The target is a cysteine methyltransferase from Micrococcaceae.

Target sequence: MRTEYVEAVLELAAMVPAGTAVAYGDVAELLGAGGPRQVGSVMSHHGSAVPWWRILKANGDAPPGHEREALGLYLAEGTPLHGSYLAYQRTGEGRWRVDLAAARWAPTEEEFEQIDALAVRLERELRTLSVPTDEMSV

Starting minibinder: MSREELKRLKRELNAVEDPGSLEGRRKRFEIIVEASPLFFQLGEEAGIDVTEEDFFEWIRSPEQ

All structures and outcomes described here are computed predictions, not laboratory measurements.

## Step 1: Leu22 and Glu52

With alanine in place of Leu22 and methionine in place of Glu52, the binder's predicted affinity is far lower. Leu22 rests against the target's Phe112, Glu113 and Asp116, while Glu52 hydrogen-bonds to the backbone of target Ala58. The variant has no reliable bound structure, and the mutations' effects cannot be separated.

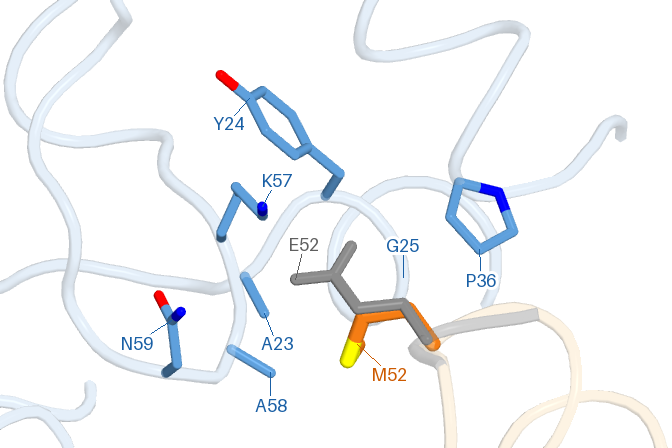
Methionine (orange) in place of Glu52 (gray), overlaid on the earlier pose, with target residues including Pro36 and Ala58 in blue. Here and below, any dashes link polar atoms that lie close in one sampled model; some don't hold up in repeat predictions, and the text doesn't count them.

## Step 2: Asn14 and Leu22

Histidine in place of Asn14 and phenylalanine in place of Leu22 make the modelled interaction stronger. Neither residue at position 14 steadily touches the target. Phe22 keeps leucine's partners, and its larger ring may cover target Phe112 better, although its contribution is not isolated. Both mutations are carried forward.

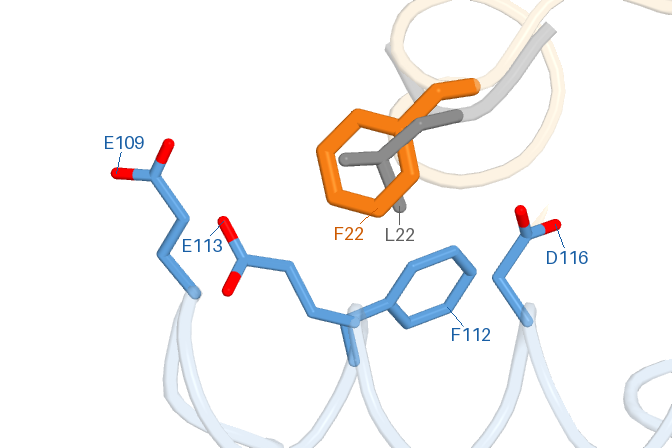
Phenylalanine in place of Leu22, beside target Glu109, Phe112, Glu113 and Asp116.

## Step 3: Phe29

Tyrosine in place of Phe29 leaves predicted affinity about level with the best design so far. Either ring lies against the target's Asp26, Leu30 and Pro107. Tyrosine adds a hydrogen bond to the backbone of target Trp105, which may only repay the cost of taking its hydroxyl out of water. Phe29 stays.

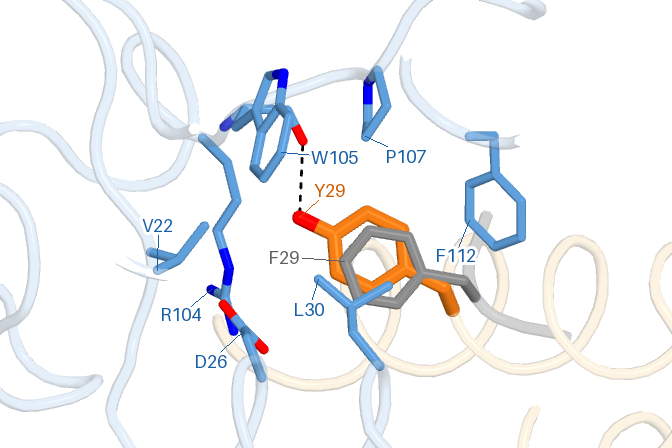
Tyrosine in place of Phe29, among target Asp26, Leu30, Trp105 and Pro107.

## Step 4: Val33 and Glu52

Glutamate in place of Val33, with phenylalanine in place of Glu52, is predicted to destabilize the complex severely. In the best design so far, Val33 touches target Arg104 and Glu52 hydrogen-bonds to the backbone of target Gly25. The variant cannot be placed confidently. Burying a new charge or losing that bond could be responsible.

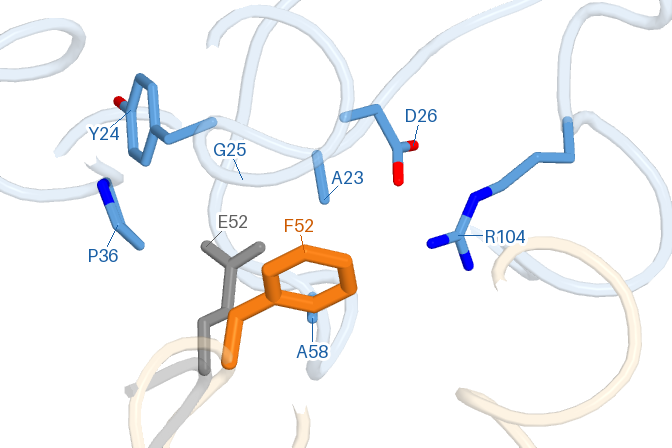
Phenylalanine in place of Glu52, overlaid on the earlier pose near target Gly25, Pro36 and Ala58.

## Step 5: Phe40 and Glu53

With methionine in place of Phe40 and tryptophan in place of Glu53, the modelled interface deteriorates. Methionine only grazes target Ala58, where the ring sits snugly. Tryptophan keeps contact with target Pro36 and Arg37 but cannot reproduce glutamate's salt bridge to that arginine. Either loss may matter, and neither mutation is kept.

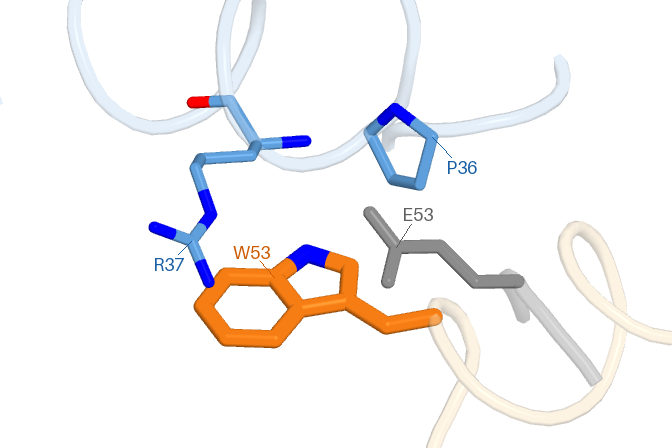
Tryptophan in place of Glu53, next to target Pro36 and Arg37.

## Step 6: Ser36 and Glu52

A variant with glycine in place of Ser36 and valine in place of Glu52 is far inferior by the score. No dependable pose emerges. Glycine removes the hydroxyl that bonds to target Arg104 and may loosen the binder's second helix, while valine's side chain cannot bond to target Gly25. Each replacement of Glu52 has fared badly, which suggests that its carboxylate matters, though another mutation always accompanies it.

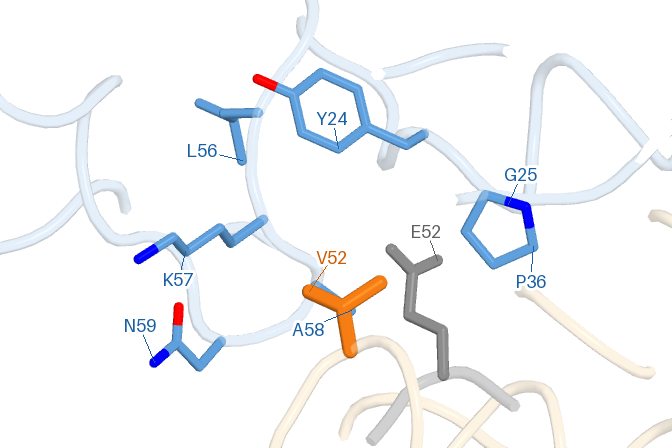
Valine in place of Glu52, near target Gly25, Pro36 and Ala58.

## Step 7: Phe29

Arginine in place of Phe29 gives a much lower predicted affinity, with no convincing bound arrangement. Here the mutation acts alone. Although the target's acidic Asp26 is nearby, its Leu30 and Pro107 seem to need an aromatic ring, which phenylalanine and tyrosine both supply, more than a flexible, charged chain.

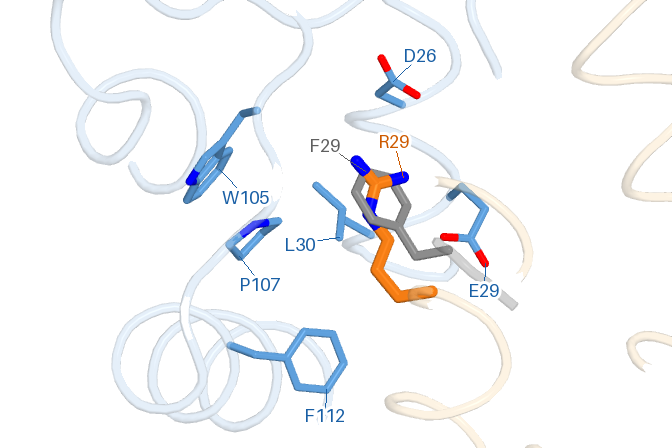
Arginine in place of Phe29, with target Asp26, Leu30 and Pro107.

## Step 8: Phe40 and Phe56

With valine in place of Phe40 and lysine in place of Phe56, the modelled interaction gets much weaker. Phe40 covers target Ala58, and Phe56 lies over target Gly25 and Glu29. The variant's placement is uncertain, but valine may be too short, and lysine may fit poorly on the flat backbone that a glycine exposes.

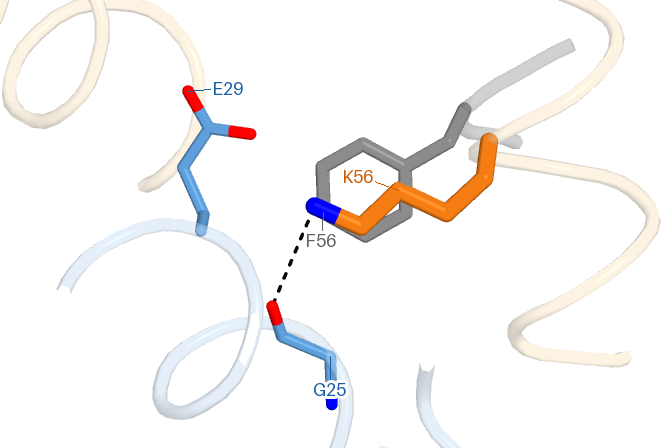
Lysine in place of Phe56, by target Gly25 and Glu29.

## Step 9: Leu13

Arginine in place of Leu13 is predicted to stabilize the complex. Leucine, on the binder's first helix, makes no lasting target contact, whereas arginine reaches target Glu29 and forms a salt bridge. That pairing probably explains the gain, even though other contacts shift and the binder's Ser36 loses its hydrogen bond to target Arg104. Arg13 joins the best design so far.

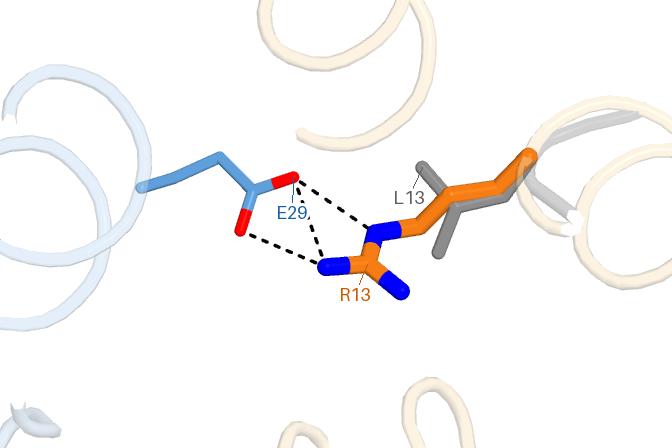
Arginine in place of Leu13 near target Glu29, with the old binder overlaid on the new pose.

## Step 10: Arg13 and Ser21

Lysine in place of Arg13 and asparagine in place of Ser21 send predicted affinity sharply lower. Lysine still pairs with target Glu29, and the binder's loop residue 21 only brushes target Asp116 in either form. The binder's Arg25 shifts its packing from target Phe112 to Asp116, but the contacts do not explain so large a drop.

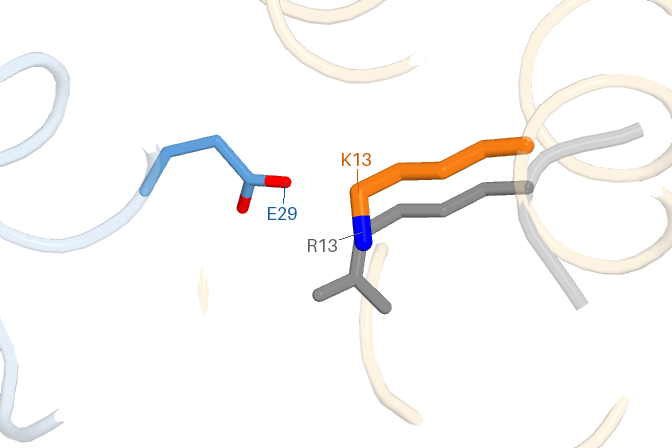
Lysine in place of Arg13, beside target Glu29.

## Step 11: Ser36 and Phe40

With threonine in place of Ser36 and leucine in place of Phe40, the modelled interface improves. Leucine preserves the contact with target Ala58, which threonine hardly reaches. Elsewhere, the binder's Glu52 gains a hydrogen bond to that alanine's backbone, and its Arg25 and Arg28 settle against target Leu30 and Glu29, respectively. The benefit may come from a subtle reseating of the binder. Both mutations are kept and share the credit.

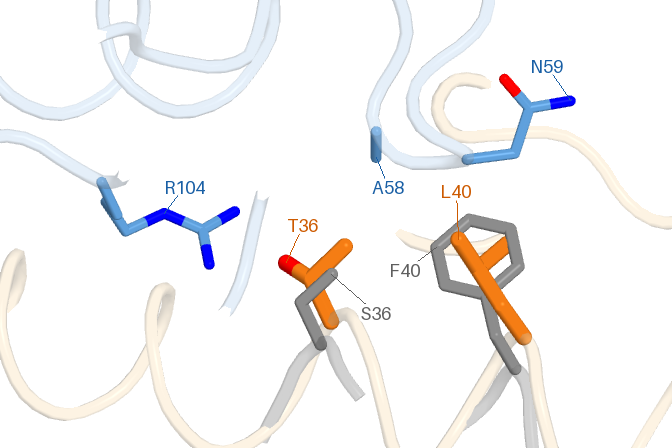
Leucine in place of Phe40 and threonine in place of Ser36, near target Ala58, Asn59 and Arg104.

## Step 12: Phe22 and Phe29

Leucine in place of Phe22, together with proline in place of Phe29, is predicted to destabilize the complex greatly. No trustworthy pose remains. Leucine is already tolerated in the starting design, so suspicion falls on proline, which removes the ring from target Leu30 and Pro107 and probably distorts the binder's second helix.

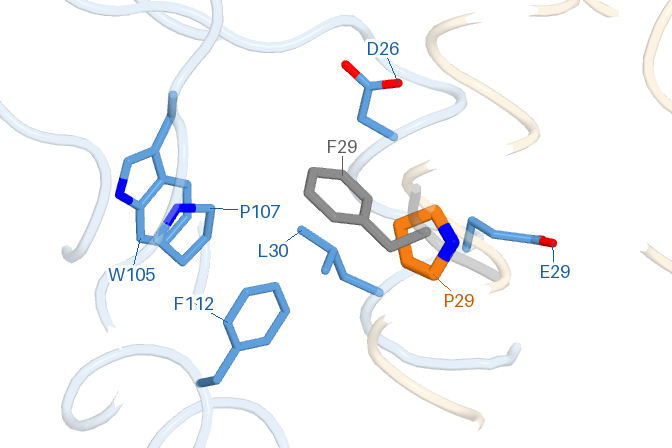
Proline in place of Phe29, with target Asp26, Leu30 and Pro107.

## Step 13: Phe22 and Arg25

Methionine in place of Phe22 plus tryptophan in place of Arg25 is inferior by the score to the best design so far. Methionine lacks the ring's contacts with target Glu109 and Phe112. Tryptophan lies against target Leu30, Phe112, Ile115 and Asp116 but gives up arginine's salt bridge to that aspartate. Either mutation could contribute.

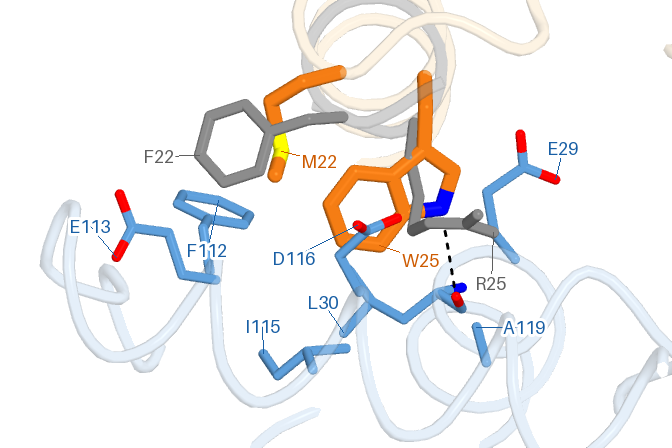
Tryptophan in place of Arg25 and methionine in place of Phe22, near target Leu30, Phe112 and Asp116.

## Step 14: Arg28

With lysine in place of Arg28, the modelled interaction is essentially unchanged. Both side chains lean on target Glu29, so a long, positively charged residue appears sufficient here. The best design so far retains arginine.

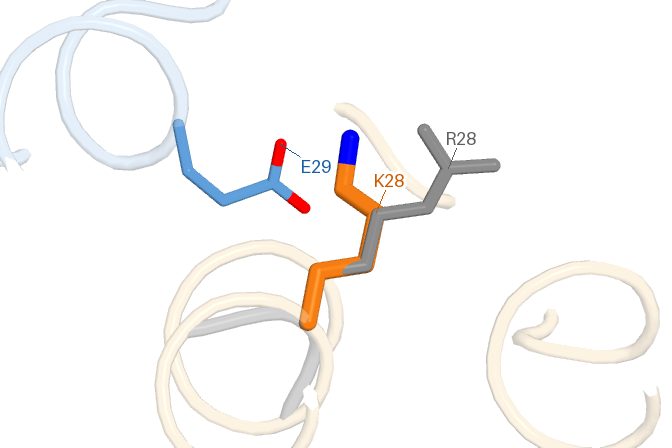
Lysine in place of Arg28, next to target Glu29.

## Step 15: Arg28

Glutamate in place of Arg28 makes the modelled interface deteriorate badly. A negative charge now sits close to target Glu29, and the binder's Arg25 loses its packing against target Leu30, Phe112 and Ala119. Since lysine is tolerated, repulsion between like charges is the likely cause.

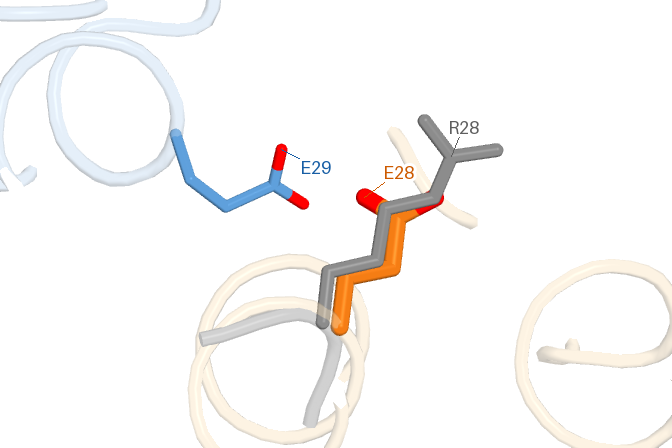
Glutamate in place of Arg28, next to target Glu29.

## Step 16: Arg25

With tryptophan in place of Arg25 as the only mutation, predicted affinity is lower. As in step 13, the ring packs broadly and hydrogen-bonds to the backbone of target Leu30. This apparently does not compensate for losing the salt bridge to target Asp116, so Arg25 stays.

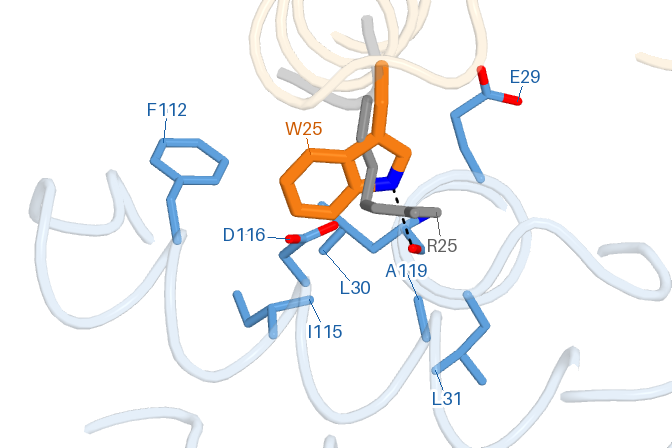
Tryptophan in place of Arg25, among target Leu30, Phe112, Ile115 and Asp116.

## What the predictions favor

The overall best design comes from step 11 and is far superior to the start by the score. It carries Arg13, His14, Phe22, Thr36 and Leu40.

Final sequence: MSREELKRLKRERHAVEDPGSFEGRRKRFEIIVEATPLFLQLGEEAGIDVTEEDFFEWIRSPEQ

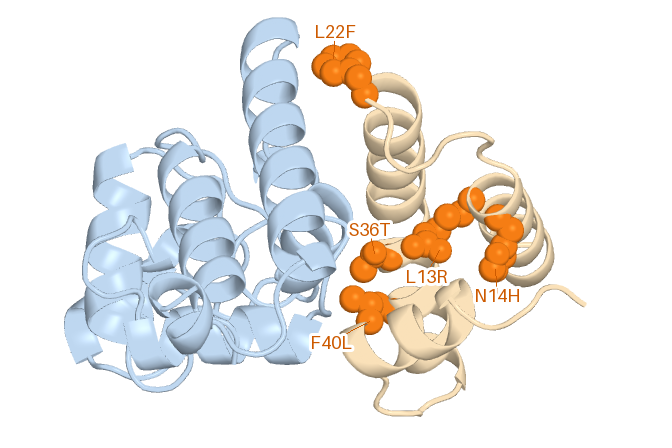
The final complex, with the target pale blue, the binder pale orange and side chains that differ from the start as orange spheres.

The predictions favor positive binder residues facing the target's acidic helices: arginine at 13 and arginine or lysine at 28 for Glu29, and arginine at 25 for Asp116. They also favor aromatic rings at binder position 22 against target Phe112, at 29 against target Leu30 and Pro107, and at 56 over target Gly25. Leucine suffices at position 40, beside target Ala58. Glutamate appears best at 52, bonding to the backbone of target Gly25 and Ala58, and at 53, beside target Arg37. The evidence for positions 22, 40, 52, 53 and 56 comes only from paired mutations.

In the binder, the predictions argue against a negative charge at 28, arginine or probably proline at 29, tryptophan at 25, and most likely nonpolar replacements for Glu52.